The binder covers a patch of helices and loops on a helix-hairpin-helix domain-containing protein from a Nitrospirota bacterium. This surface offers lysines and arginines, a tyrosine beside a methionine, and a glycine-rich stretch of accessible backbone. All structures and outcomes here are computed predictions, with no assay behind them.

Target sequence: MLPDRQSAAVPNRSSTRRLDLNRATKQDLDALPGVGPKLAERIMKYRQSMGVFQSLDDLRGVKGIGKKTFERIRPLVTVTPGDKSVDRENNAT

Starting binder: SNLFRRMSDRDYMRLYRIANYYTRGDEILFYRRARRFLRRNLGLSRRRIRRFWIAFNEFFYEEEEEEYPEEAEEYPPIPQRRFRRFLRRFFSQ

In silico complex, binder last:
């Protein structure tokens, strides 16, 4: 007879899709745990300055994203480097 | 050759001032002015400039998230001694 209780945090398993940082809107980012409106805005500002995210490590250049925040959002996001240059690649290739 | 060794005192102080836009909550100015300065004055590639932003945040703030909460708008000014050390390390690569 063990004092056992279920984990209070229920993993959200209804969707395994990760948010693509290069396609995310500010609203999408705001929905991430630990990311409020101000941090979401900073992520958008950083992406605008970089052009695109090249890897998840690029988040580490964003003001306010330290080790704890990065590890928290890391499993919920991804980078799809489809278009390295904006509007350079189209269906003609 | 070592770009930090060839950096004039005036250019150093410009880059130091740019770095402190980050600490004052003016991160768009930091990214934009750092990109312009690094590209035009020091000839860095877009990739190297992206690495500068990441290395900057890692050197100064990655392990100190507890002292710099994610919602904080302003951080303390960077001590010049630490900034010179960062530049020396970054440009020695």
């Amino acid at each position: 007879m063990l004092p056992d209780r279920q984990s209070a945090a229920v993993p959200n398993r209804s969707s395994t899709r990760r948010l693509d940082l290069n396609r995310a809107t500010k609203q999408d980012l705001d929905a991430l745990p630990g990311v409020g409106p101000k941090l979401a805005e900073r992520i958008m500002k950083y992406r605008q300055s970089m052009g695109v995210f090249q890897s998840l490590d690029d988040l580490r250049g964003v003001k306010g994203i330290g080790k704890k925040t990065f590890e928290r959002i890391r499993p919920l996001v991804t980078v799809t480097p489809g278009d390295k240059s904006v509007d350079r690649e189209n269906n003609a290739t | 050759s070592n770009l930090f060794r060839r950096m004039s005192d005036r250019d150093y102080m410009r880059l130091y001032r740019i770095a402190n836009y980050y600490t004052r909550g003016d991160e768009i100015l930091f990214y934009r002015r750092a990109r312009r300065f690094l590209r035009r004055n020091l000839g860095l590639s877009r990739r190297r400039i992206r690495r500068f932003w990441i290395a900057f945040n890692e050197f100064f703030y990655e392990e100190e998230e507890e002292e710099y909460p994610e919602e904080a708008e302003e951080y303390p000014p960077i001590p010049q001694r630490r900034f010179r050390r960062f530049l020396r390390r970054f440009f020695s690569q």

Each mutant is made from, and compared with, the best design so far, called the reference. Residues belong to the binder unless marked as the target's.

The first mutant combines Y to F at position 31 with I to N at position 54. Y31, in helix 2, rests against target Y46 and S49 and hydrogen-bonds to the backbone of target G61; I54, in helix 3, grazes the surface around target R60. The pair is likely a large setback. No reliable pose emerges, and either the lost hydroxyl or the lost hydrophobic side chain could be responsible.

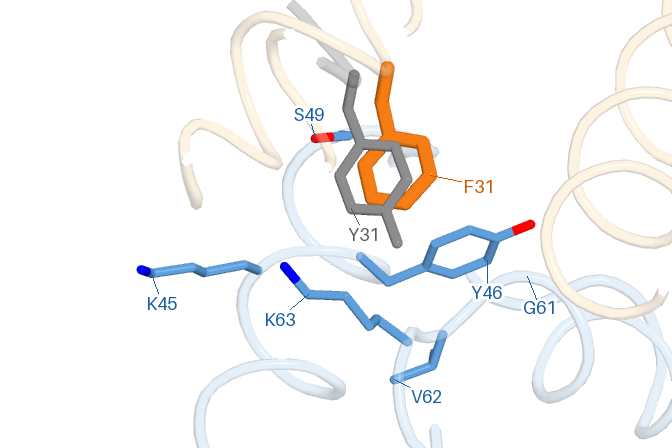
Y to F at position 31 near target Y46, S49 and G61, with the old side chain gray, the new one orange and target residues blue. The close-ups each come from a single predicted structure, whose polar contacts are dashed; the description keeps to bonds found in a majority of the models.

Next come R to L at position 35, I to Y at position 54 and E to T at position 70. R35 hydrogen-bonds to the backbone of target S49, while I54 and loop residue E70 only brush the target. Predicted affinity goes down. The pose is uncertain, and the three effects cannot be separated.

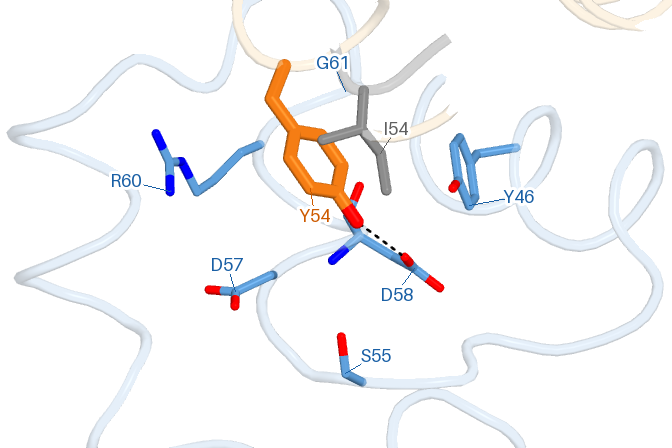
I to Y at position 54 near target D57, D58 and R60.

E to Y at position 64 changes a helix 3 residue with no steady target contact. This mutant is predicted to perform better than the reference and replaces it. Y64 also makes no steady contact, but R50 gains a hydrogen bond to target Q54 and Y61 settles against target G66, suggesting an indirect benefit.

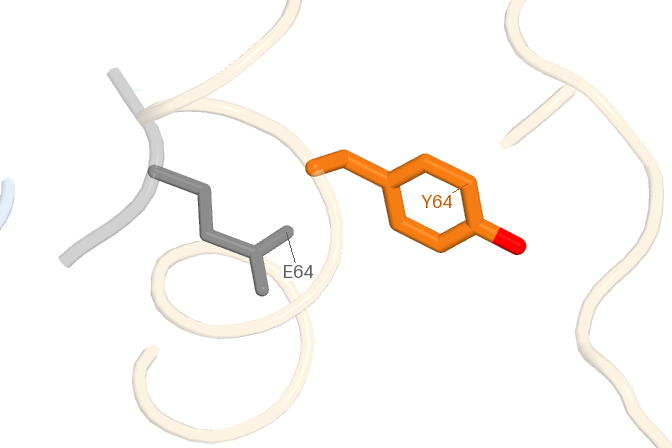
E to Y at position 64, with the old binder laid onto the new pose and no target residue close enough to draw.

Another mutant has E to K at position 27, N to S at position 57 and E to R at position 73. E27 forms salt bridges with target R42 and K63, and E73 with target K38; N57 hydrogen-bonds to the target backbone at R60, V62 and I65. Modelled binding moves sharply downward, with no dependable pose. Two charge reversals facing basic residues probably cause repulsion, and serine may be too short for the backbone bonds.

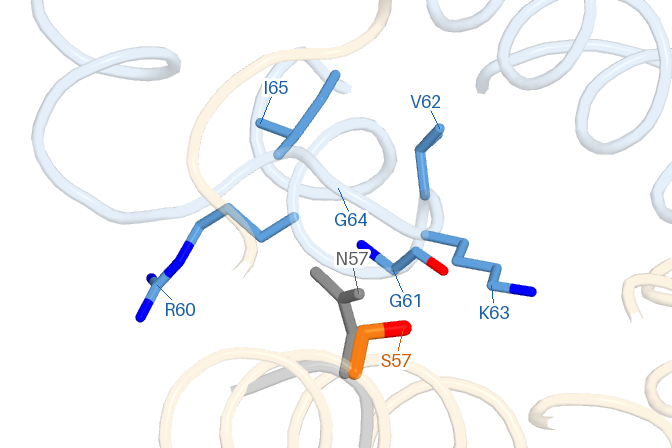
N to S at position 57, laid onto the earlier pose, beside target R60 through I65.

N to A at position 57, made alone, removes the amide serving that stretch of target backbone. It is likely a setback. A57 still touches target G61 but makes none of the hydrogen bonds, which probably explains the loss.

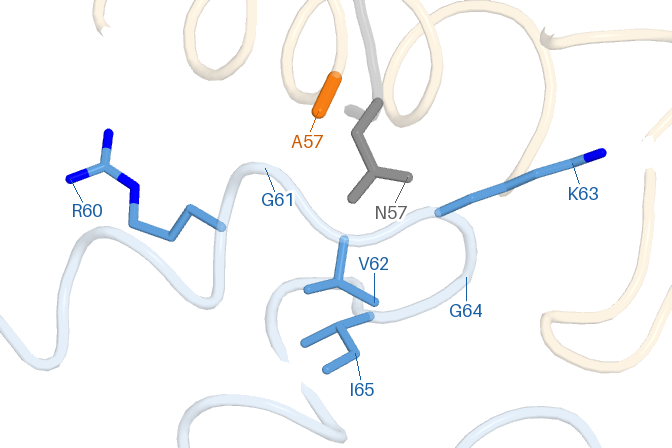
N to A at position 57 beside target R60 through I65.

R to N at position 50 shortens a helix 3 residue that lies against target M50, hydrogen-bonds to target Q54 and pairs with target D58. Computed affinity falls. N50 merely skims target M50, apparently lacking the reach and charge to do arginine's work.

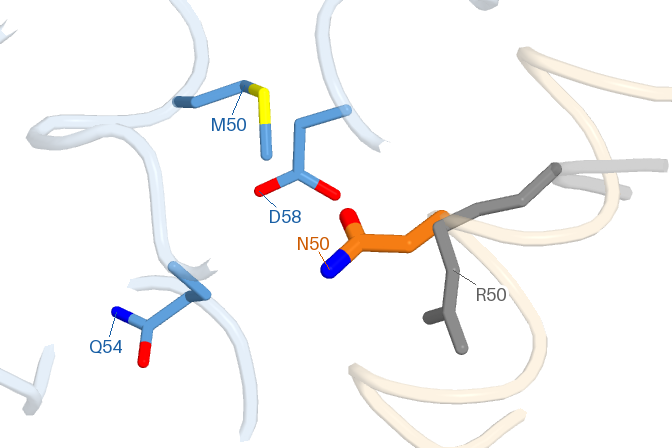
R to N at position 50 with target M50, Q54 and D58.

Y to W at position 31 enlarges the ring that meets target Y46, S49 and G61. The mutant is expected to perform worse than the reference. W31 lies against target K45 and Y46 without the bond to target G61, so extra aromatic surface seems a poor substitute for a well-placed hydroxyl.

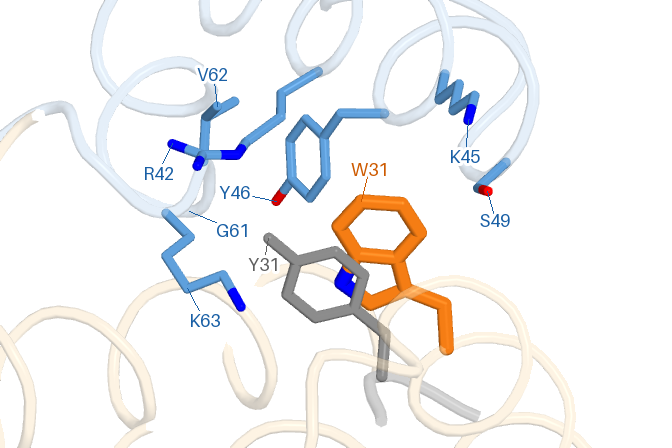
Y to W at position 31 near target K45, Y46, S49 and G61.

Y to W at position 22 now accompanies N to T at position 57 and F to T at position 60. Y22, in helix 1, hydrogen-bonds with target K63, which F60 also touches, and N57 holds the neighbouring target backbone. Per the model, binding moves downward. W22 keeps its backbone bond but loses the side-chain one, T57 bonds to target G61 in place of asparagine's partners, and T60 loses contact. Any of these may contribute.

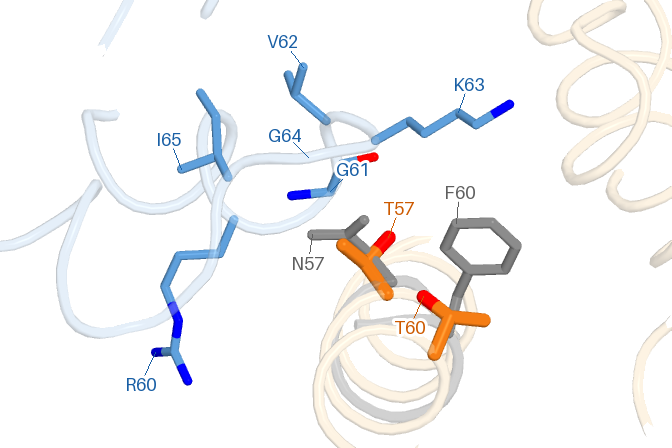
N to T at position 57 and F to T at position 60 beside target R60 through I65.

Y to I at position 31 and Y to Q at position 75 remove two rings, one on target Y46 and S49, the other reaching from a loop to target K63. The combination is likely a major setback. I31 retains the packing without the hydrogen bond, Q75 disengages, and N57 and Y61 lose some packing too, suggesting a wider loosening.

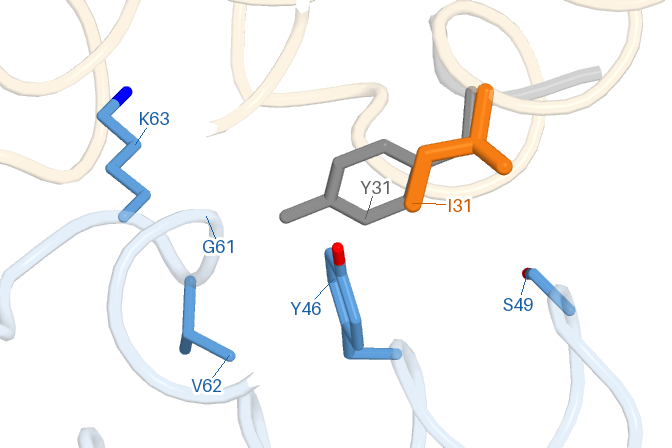
Y to I at position 31 near target Y46, S49 and G61.

The same two contacts are edited by Y to N at position 31 and Y to L at position 75. Predicted affinity drops steeply, and no convincing pose remains. A small polar group and an aliphatic one, taken together, apparently cannot replace the tyrosines.

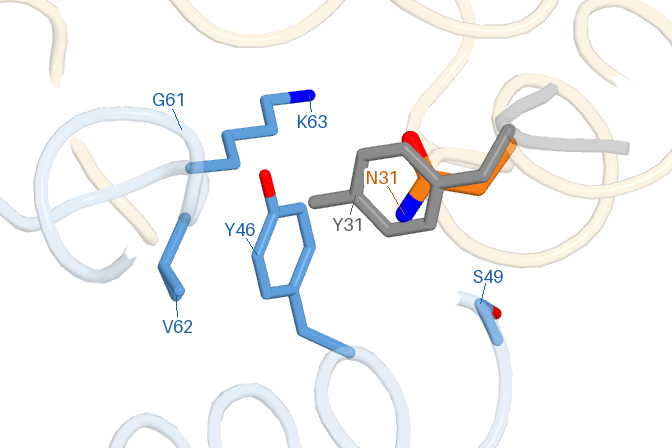
Y to N at position 31 near target Y46, S49 and G61.

Y to D at position 22 puts an acid where the ring packs and hydrogen-bonds with target K63. In the prediction this mutant outperforms the reference, and it is carried forward. D22 has no steady contact. Helix 2 gains packing on target K45, Q48 and M50 while other contacts lapse, so the interface does not clearly explain the gain.

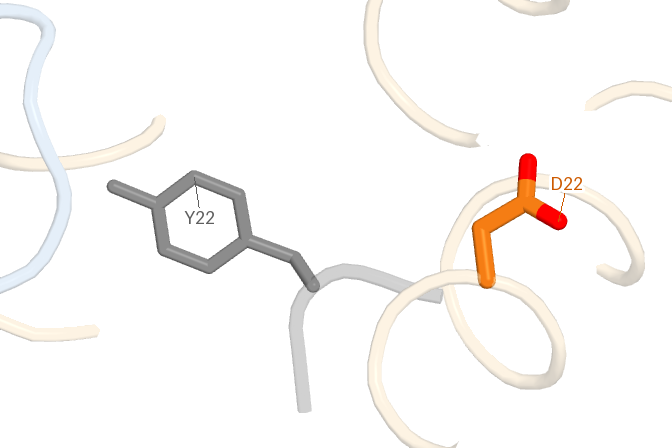
Y to D at position 22, with the old binder laid onto the new pose and no target residue close enough to draw.

R to E at position 17 and D to W at position 22 alter two helix 1 residues without steady target contacts. Modelled binding moves upward, giving a new reference. W22 lies against target K63 and bonds to it through its own backbone, and Y31 gains a bond to that lysine's backbone. E17 stays out of contact but makes the binder less positive. Packing, charge or both may help.

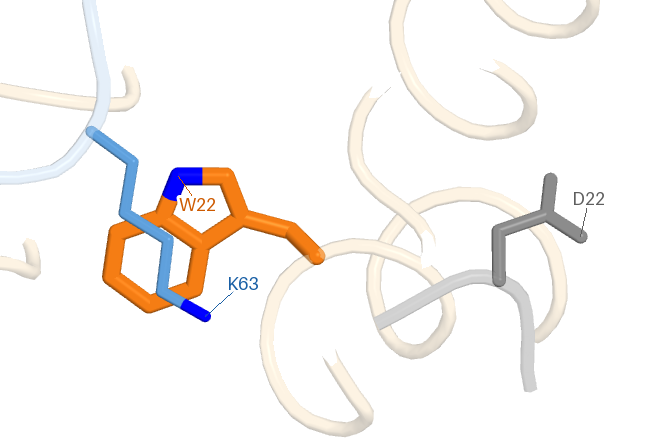
D to W at position 22 beside target K63, with the old binder laid onto the new pose.

Helix 2 next receives E to D at position 27, Y to A at position 31 and R to K at position 32. E27 pairs with target R42, K45 and K63, Y31 bonds to target G61 and K63, and R32 brushes target S49. These edits are likely a severe setback. No trustworthy pose results. Losing Y31 is a plausible cause, though the shorter acid could also matter.

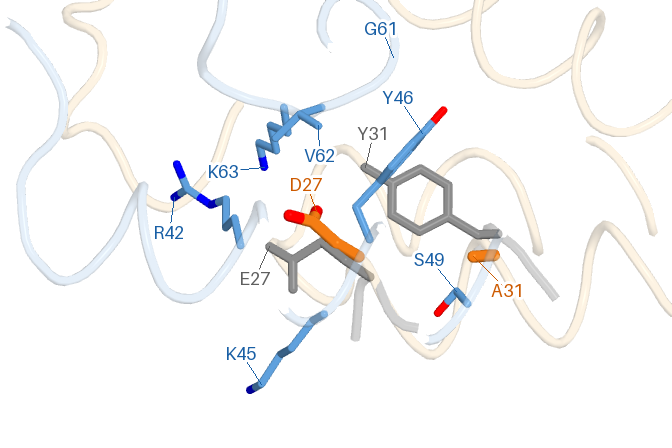
E to D at position 27 and Y to A at position 31 near target R42, K45, Y46 and K63.

F to L at position 37 changes a helix 2 residue with no lasting target contact. Computed affinity holds steady, and the reference stays. L37 makes no lasting contact either, consistent with a position outside the interface.

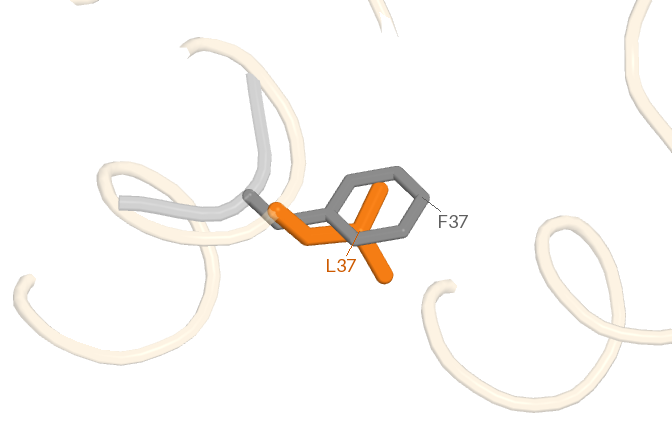
F to L at position 37, with no target residue close enough to draw.

E to L at position 27 removes the acid bridging target R42, K45 and K63. The mutant is predicted to perform on par with the reference and is not kept. L27 leans on target R42 and K63, while I28, R32 and R50 gain contacts. This packing may offset the salt bridges, which are often worth little when exposed to water.

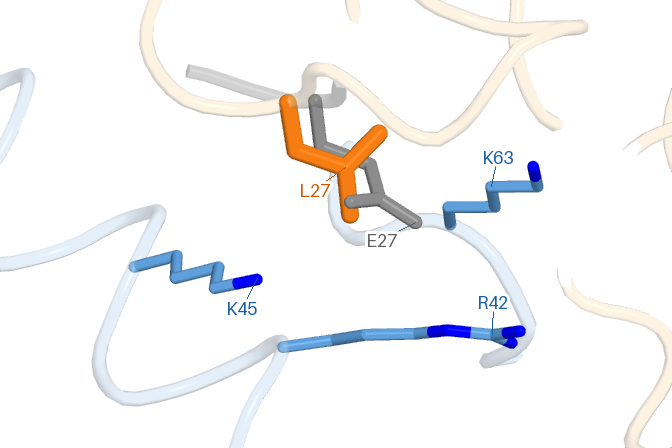
E to L at position 27 among target R42, K45 and K63.

A further mutant joins R to L at position 39, W to I at position 53 and E to D at position 73. R39 grazes target N91, W53 in helix 3 rests on target Y46, and loop residue E73 pairs with target K38. Per the model, binding moves upward, and all three edits are kept. L39 has no steady contact, I53 fits against target M50 and G61, and D73 adds a salt bridge to target R42 and a backbone hydrogen bond to target K63. Closer packing and better charge pairing are both plausible, but neither is isolated.

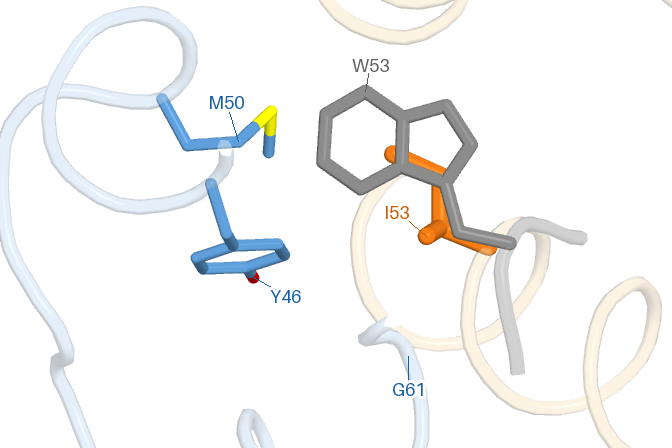
W to I at position 53 with target Y46, M50 and G61.

I to Y at position 54 now appears alone, where isoleucine sits against target D57 and R60. It is likely a large setback. Y54 touches the same residues, so the contacts leave the loss unexplained, although the ring may be too bulky.

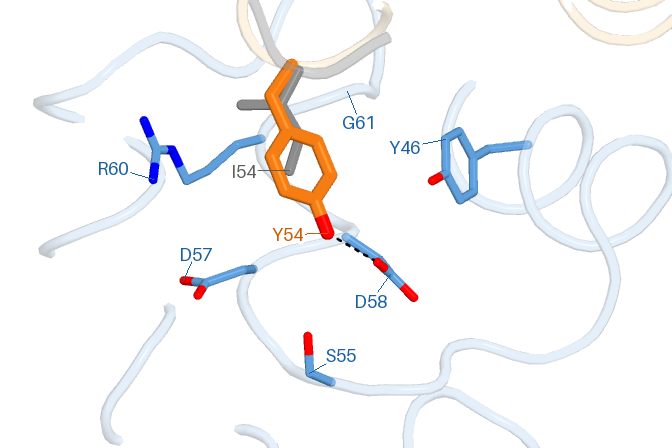
I to Y at position 54 near target D57, D58 and R60.

D to E at position 9 is paired with Y to N at position 61. D9, in helix 1, has no steady contact, whereas Y61, in helix 3, covers target G64 and G66. Predicted affinity goes down. E9 remains uninvolved, and N61 bonds to the backbone of target G64 but leaves target G66. A broad ring probably suits these flat glycines better, though the edits are not tested apart.

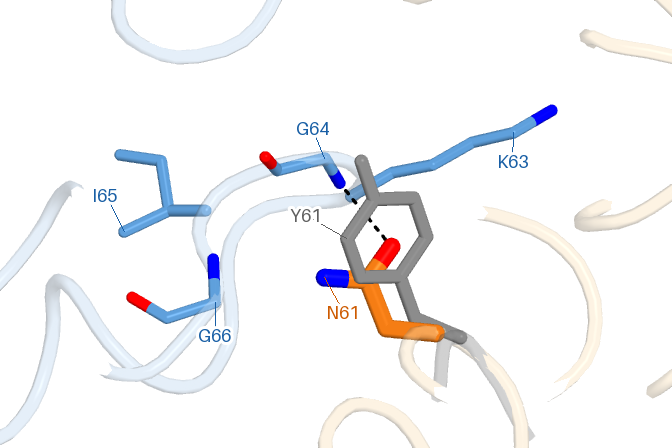
Y to N at position 61 beside target K63 through G66.

The best design overall carries E17, W22, L39, I53, Y64 and D73. It is predicted to bind far better than the start, with a confidently modelled interface.

Final binder: SNLFRRMSDRDYMRLYEIANYWTRGDEILFYRRARRFLLRNLGLSRRRIRRFIIAFNEFFYEEYEEEYPEEADEYPPIPQRRFRRFLRRFFSQ

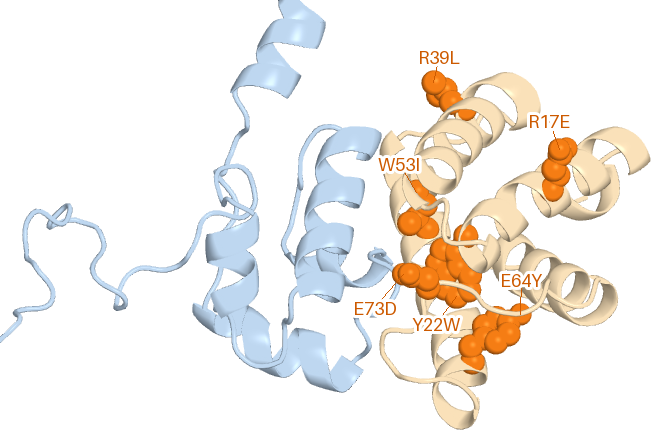
The final complex, with the target pale blue, the binder pale orange and side chains that differ from the start as orange spheres.

The predictions favor a binder that hydrogen-bonds to this target's exposed backbone and packs closely around it. Single edits support tyrosine at position 31 for its ring and hydroxyl, asparagine at 57 for its amide, arginine at 50 for reach and charge, and isoleucine over tyrosine at 54. Tyrosine at 64 seems to help indirectly. Combined edits suggest, less firmly, aromatic rings at 61 and 75, isoleucine at 53 and an acid at 73. Position 27 accepts glutamate or leucine, and improved designs carry either aspartate or tryptophan at 22. The predictions disfavor replacing Y31 or N57, shortening R50, enlarging I54 and, probably, setting positive charges opposite target K38, R42 and K63.